The target was a sigma factor from Propionibacteriales.

Target sequence: MTRSDEHRLDEHRLDEARIRALTPSVIGVLVRRGADFAAAEDAVQEALVEAVRRWGTEPPREPQSWLITVAWRKFLDGARADASRRRREELLDDQPAPGQGASVDDTLQLYFLCAHPSLTPASAVALTLRAVGGLTTRQIALAYLVPEPTMAQRISRAKRTVADVRFDQPGDVATVVRVLYLVFNEGYS

Starting binder: MTKEELVELFYNRPEEFLELVEKSDKDFTIVIDPSNSFSKALEQLADPIRLLLEYIIKKKKLKIELKDVYVNEKGQIVIELKKIK

In silico complex, binder last:
């Protein structure tokens, strides 16, 4: 591996890290537009995959706006494929594009949602890494030595468990920090 | 208070930990060392941690400064807390 190859890998990781750092704010925008959290989070992950694939040659001037636009389209496409979700599309058709504005409240509300008491510790850890950390299911599965399909089911169940939890609820900071403790320390069990 | 007690306080009662920092004559540096082989992916949590700590400081109106939250060359998340003079 040459130095040129190492530079390319570092440059790609930095771009990917910047993209994934936008995850909570983009989820928040979709949820504020009326998307349920589970569908919003799925759509954002699909948009992140597309961003990583396409931005290597020509990243957009406004990456967050691009992600919101693409994730919204993917959410709507998913809603049409799911007949039980048709009503959401009717509620969402006239939303304007938000100007930006990674909202501190959105990231904090995601923290509180992902640390909800109805989740097992393992589910809370996985969901926090996915929705707040922006990690892929594969990355999380590798970190915890779990097969990727098993982790995908864990994340899916976690999202169903919090499906009825309101996004605007105040949360307990100590519970969030406890989940972060488990994130950094549970990798050995 | 021992270092182990401080770590426990930070993770279990973070608002009380930050209140202790406010009352102390010392600056505090917290180092989170994700010692597993996946530590690079966990670096994504540095910015979310910064936001959470800033929220607590504002909510509790604490007279401390979150000077920086960053990832060092070893892949550790470093949190620097300074007392406001």

All structures and binding effects described here came from computation rather than measurement.

## Variant 1: Q44L

In the starting design, which served as the first reference, Q44 on binder helix 3 lay against target A17 and L135. Replacing it with leucine left predicted affinity about the same. Leucine kept both contacts and added target R20, A21 and G133, but the backbone of binder P48 lost a hydrogen bond to target Y111. These changes may have offset each other.

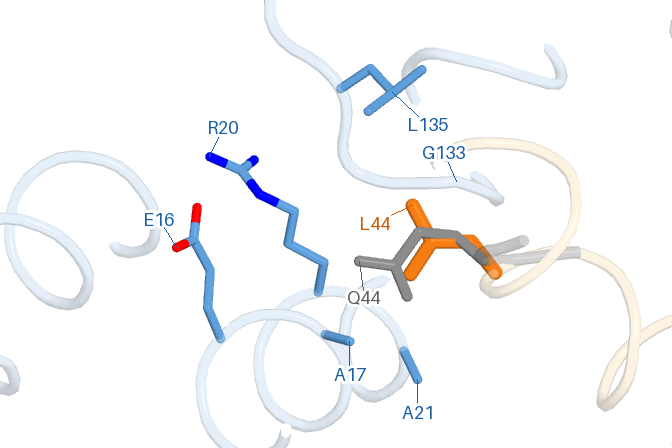
Q44L, with the old side chain in gray, the new one in orange, and target residues including A17, R20 and L135 in blue. In every panel, a dashed line is a polar contact in that particular model; a bond that most other predictions lack is treated as absent in the text.

## Variant 2: I32T and L45Y

Binder I32, on strand 1, and L45, on helix 3, both touched target F184. Changing them to threonine and tyrosine was expected to reduce affinity, and no reliable binding arrangement emerged. Each replacement brought a hydroxyl group to a hydrophobic contact, where burial without a hydrogen-bond partner could be costly.

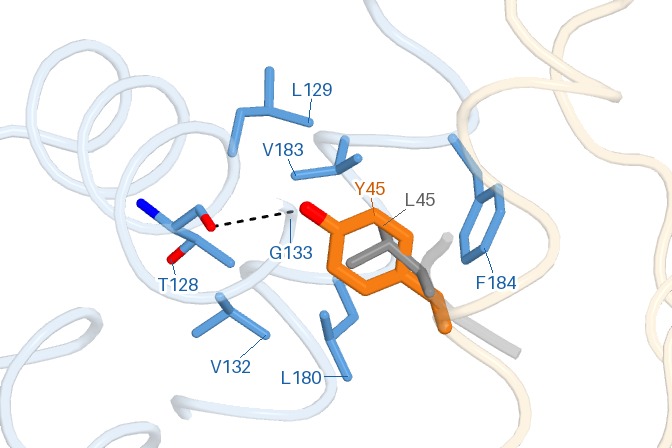
L45Y among target L129, V132, L180 and F184.

## Variant 3: Y11T and I49L

On binder helix 1, Y11 rested against target Y181, while I49 on helix 3 touched target F184 and hydrogen-bonded through its backbone to target Y111. Together, Y11T and I49L brought no clear predicted gain or loss, so the starting design remained the reference. Those contacts survived, L49 added target L180, and binder V7, F10 and L45 gained packing, which may have compensated for the missing ring.

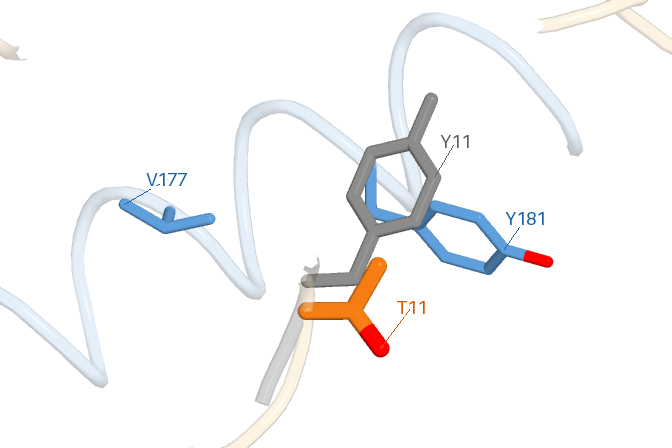
Y11T beside target V177 and Y181.

## Variant 4: S35K, K40E and Q44N

Neither S35, in a binder loop, nor K40, on helix 3, made a lasting contact, whereas Q44 touched target A17 and L135. With lysine, glutamate and asparagine in their respective places, predicted affinity rose, and this variant became the reference.

K35 formed a backbone-to-backbone hydrogen bond with target F184 and lay against target N185. N44 met target A21 and G133, while E40 only grazed the surface. Binder P34 gained contact with target F184, and binder F38 with target L129 and L135, although the P48 hydrogen bond disappeared. A better-seated loop plausibly explained the gain, but no replacement could be credited individually.

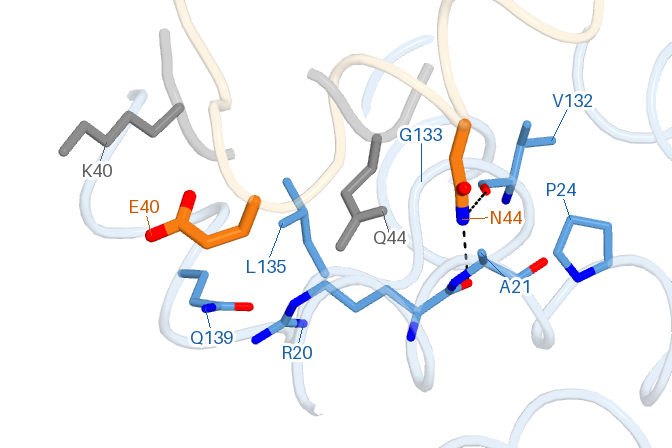
Q44N and K40E with target A21, G133, L135 and Q139.

## Variant 5: Y11I, A41Y and Y55M

In the new reference, binder Y11 touched target V177 and Y181. On helix 3, A41 met target G133 and L135, and Y55 met target L108 and V173. The three replacements were predicted to destabilize the complex greatly.

I11 now touched target R178 and Y181, Y41 exchanged target G133 for Q139, and M55 added target F112. Tyrosine may have been too bulky for the close approach that alanine allowed, though the contacts alone did not explain so large a loss.

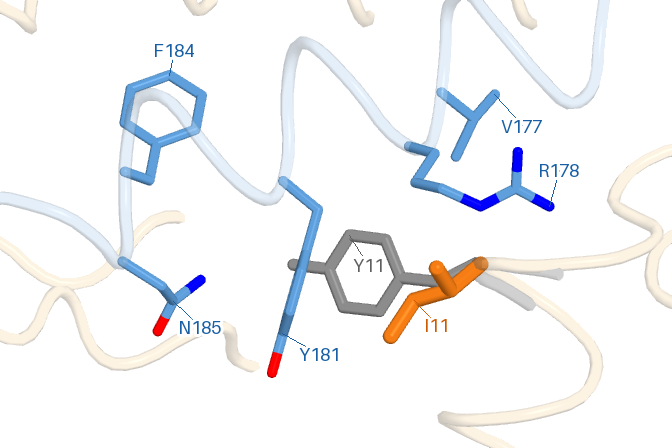
Y11I near target V177, R178 and Y181.

## Variant 6: Y11R, E40D and L52Y

Binder L52, on helix 3, sat among target L108, F112, V173 and V176. It was replaced along with Y11, which touched target V177 and Y181, and the peripheral E40. Predicted affinity fell sharply, and the binder could not be placed with confidence. Tyrosine may have crowded the hydrophobic site at position 52, or arginine at position 11 may have been repelled by nearby target R178.

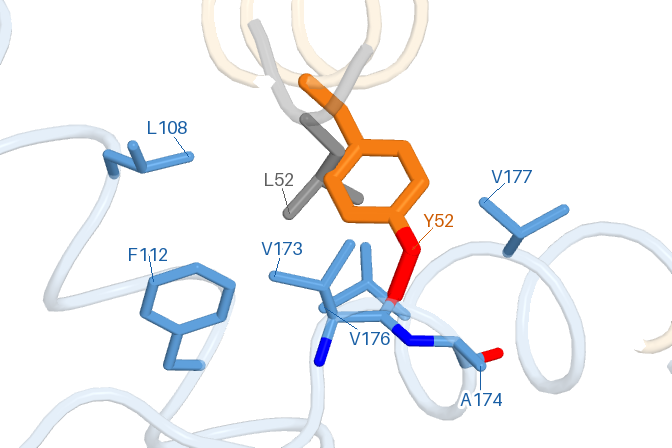
L52Y with target L108, F112, V173 and V176.

## Variant 7: P14I, F38L and L52R

P14, on binder helix 2, lay against target A174 and V177, and loop residue F38 reached target L129, L135, A143, Y144 and V183. Replacing both, together with L52 in its hydrophobic site, produced a large predicted loss and no dependable model of the complex. Burying a charge at position 52 was a likely cause, although removing the F38 ring or the proline could also have contributed.

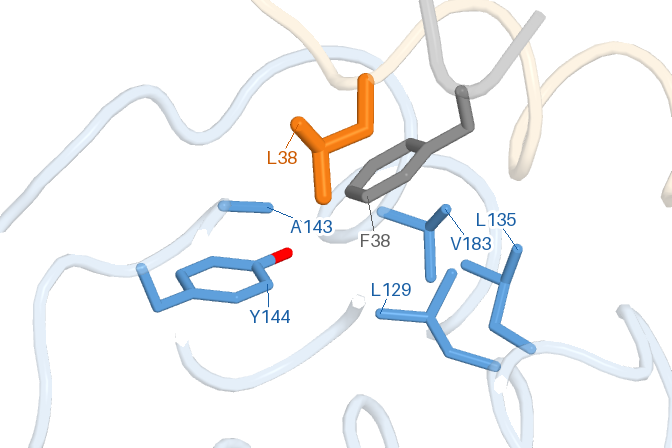
F38L, superimposed on the reference pose, with target L129, L135, A143, Y144 and V183.

## Variant 8: Y11L and P34I

Leucine replaced binder Y11, which touched target V177 and Y181, and isoleucine replaced loop residue P34, which touched target F184. The pair was expected to reduce affinity. L11 retained only target Y181, and I34 stayed against target F184. Binder N36 gained a hydrogen bond to the target F184 backbone, but binder A41 lost target G133. Reduced packing or a loop made more flexible by losing proline might have been responsible.

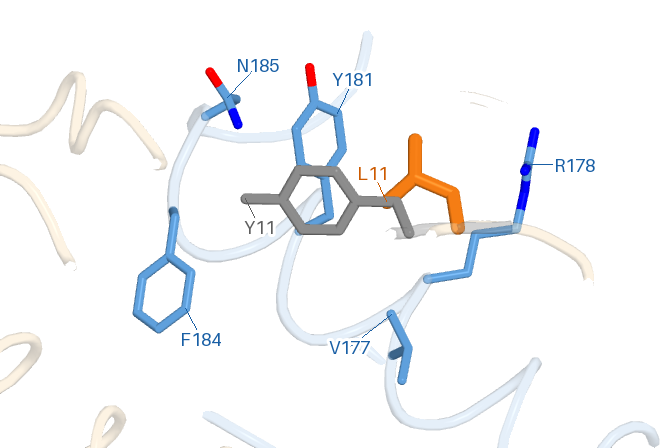
Y11L alongside target V177, Y181 and F184.

## Variant 9: L45I and Y55R

Both replacements lay on binder helix 3, where L45 contacted target L129, G133 and F184, and Y55 covered target L108 and V173. Predicted affinity fell. I45 no longer reached target G133, and R55 gave up target V173 while forming a salt bridge with target D105. The new charge pair apparently could not repay the lost packing, and β-branched isoleucine may also have suited the helix less well.

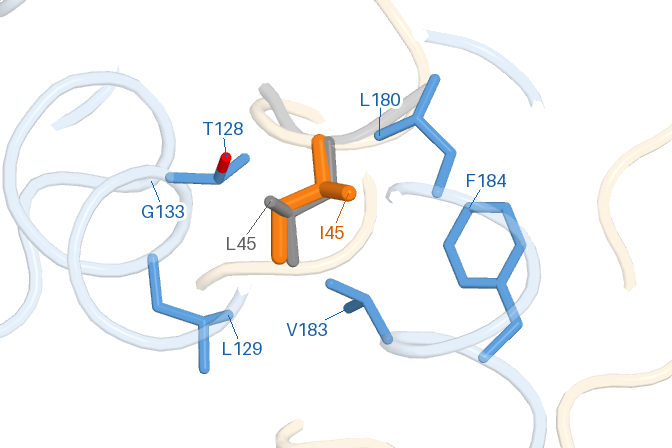
L45I with target L129, G133 and F184.

## Variant 10: N44Q

Binder N44, which touched target A21 and G133, was returned to glutamine. Predicted affinity was essentially unchanged, and the reference kept asparagine. Q44 lay against target R20 and G133 and hydrogen-bonded to the latter's backbone. Since either amide served, the gain in variant 4 probably owed more to S35K, K40E or both.

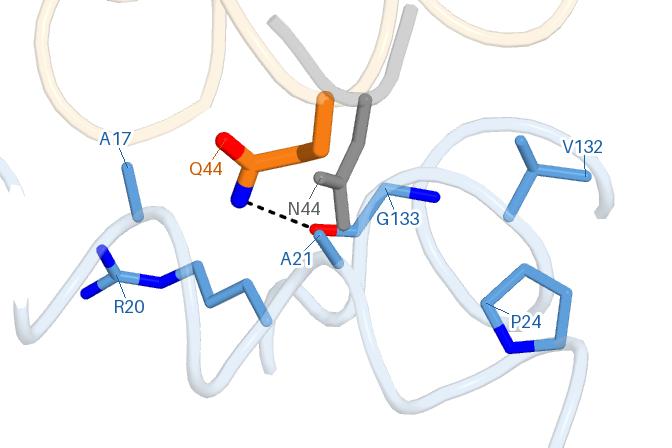
N44Q near target R20, A21 and G133.

## Variant 11: P14E

Glutamate replaced binder P14, which rested on target A174 and V177. This single replacement was predicted to destabilize the complex severely, leaving no trustworthy pose from which to read contacts. Compact, nonpolar proline probably suited this hydrophobic patch far better than a carboxylate, and its rigidity may have helped position helix 2.

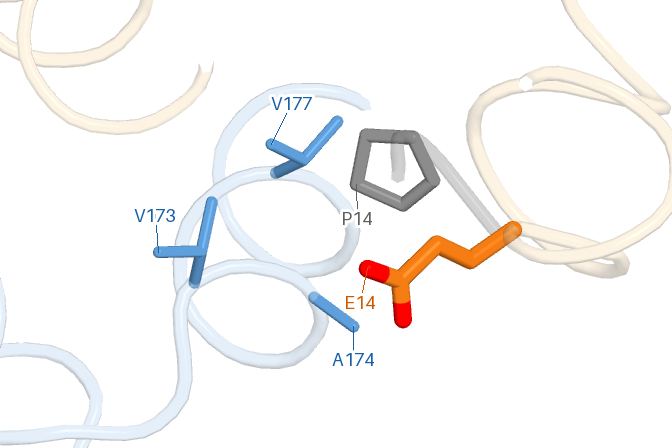
P14E, superimposed on the reference pose, with target V173, A174 and V177.

## Variant 12: P48A

Within binder helix 3, P48 touched target Y111, V132 and L180. Replacing it with alanine gave a large predicted gain, and the variant became the reference.

A48 touched only target Y111, while binder L52 exchanged target F112 for Y111, so more extensive packing was not the explanation. Proline lacks the backbone NH needed for helical hydrogen bonding, whereas alanine strongly favors helices. The replacement probably relieved strain in the main binding helix.

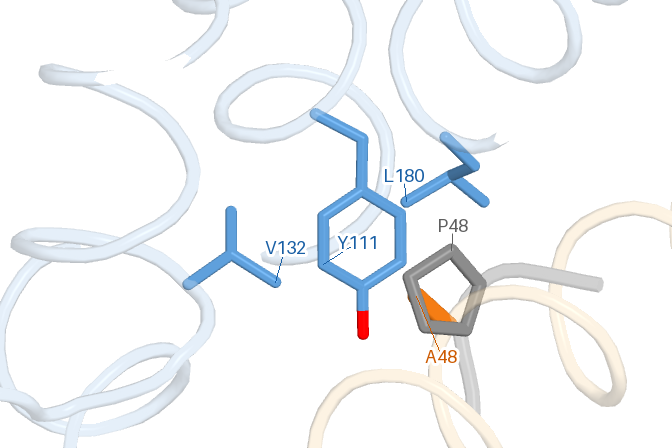
P48A with target Y111, V132 and L180.

## Variant 13: N12I, I49L and Y55L

Binder N12, on helix 1, only brushed target A174, while I49 contacted target L180 and F184, and Y55 contacted target L108 and V173. Replacing all three was expected to reduce affinity greatly, and the binding geometry became uncertain. Because I49L had been tolerated in variant 3, albeit in a different background, suspicion fell more on N12I or the loss of the Y55 ring.

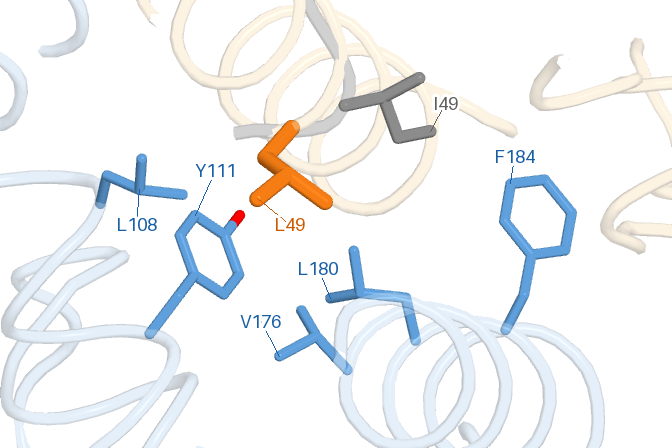
I49L among target Y111, L180 and F184.

## Variant 14: L45F and L51I

In the current reference, binder L45 touched only target F184, and L51, farther along helix 3, touched target T107 and Y111. Introducing phenylalanine and isoleucine was predicted to stabilize the complex, and both were carried into a new reference.

F45 reached target L129, V132, G133, L180, V183 and F184, while I51 exchanged target T107 for L108. Target F184 gained contact with binder N36 and lost it with binder I49. The aromatic ring probably filled a hydrophobic hollow more completely, although its effect was not separated from that of L51I.

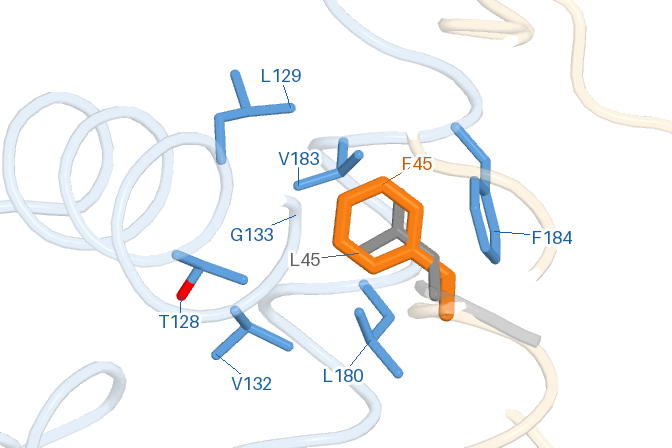
L45F with target L129, V132, L180, V183 and F184.

## Variant 15: K35R and E40F

Binder K35 shared a backbone hydrogen bond with target F184, and E40 lightly touched target L135 and Q139. With arginine and phenylalanine at these positions, predicted affinity fell, so neither was retained. R35 preserved the bond, F40 settled against target L135 and Q139, and binder I49 regained target F184. Binder A41 lost target L135, perhaps displaced by the new ring, but the contacts offered no clear explanation.

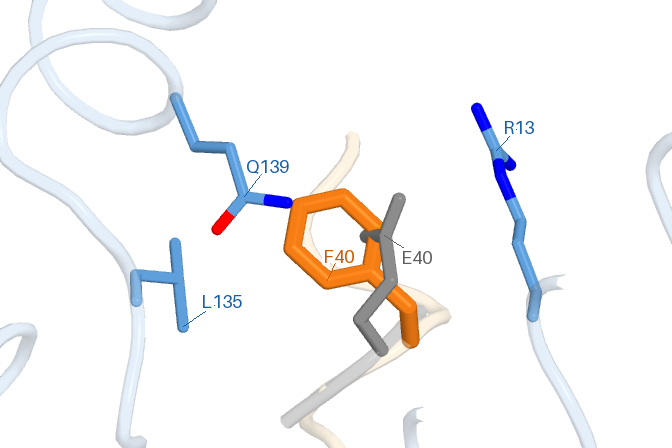
E40F beside target R13, L135 and Q139.

## The resulting design

Variant 14 was the best design overall. It carried S35K, K40E, Q44N, L45F, P48A and L51I, and showed a large predicted gain over the start, with a confidently modelled interface.

Final binder: MTKEELVELFYNRPEEFLELVEKSDKDFTIVIDPKNSFSEALENFADAIRILLEYIIKKKKLKIELKDVYVNEKGQIVIELKKIK

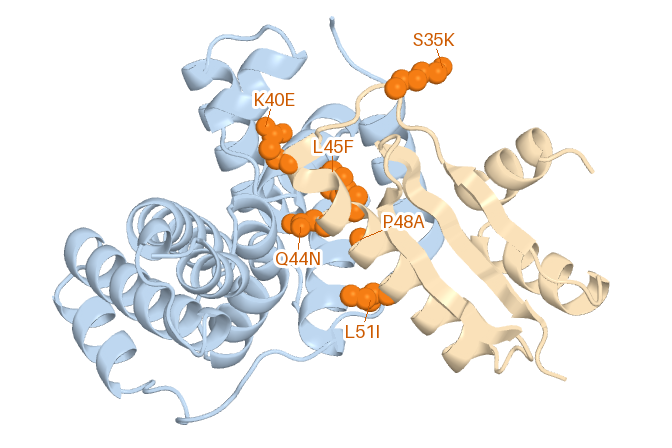
The final complex, with the target in pale blue, the binder in pale orange, and side chains that differ from the start as orange spheres.

The predictions favored a largely hydrophobic interface carried by binder helix 3. Its preferred combination had phenylalanine at 45 between target L129 and F184, helix-forming alanine at 48 against target Y111, and aliphatic side chains at 49, 51 and 52. It also retained a small A41 beside target G133 and an aromatic Y55 over target L108 and V173.

Outside that helix, the favored design kept binder P14 against target A174 and V177, and binder F38 against target L129 and L135. Binder I32, P34 and I77 gathered around target F184, whose backbone hydrogen-bonded to those of binder K35 and N36. Position 44 accepted either amide or leucine.

The clearest features to avoid were glutamate at binder position 14 and proline at 48, each tested by a single replacement. More tentatively, because they came with other changes, the predictions disfavored tyrosine or isoleucine at 45, tyrosine or arginine at 52, and removal of the aromatic ring at 38 or 55.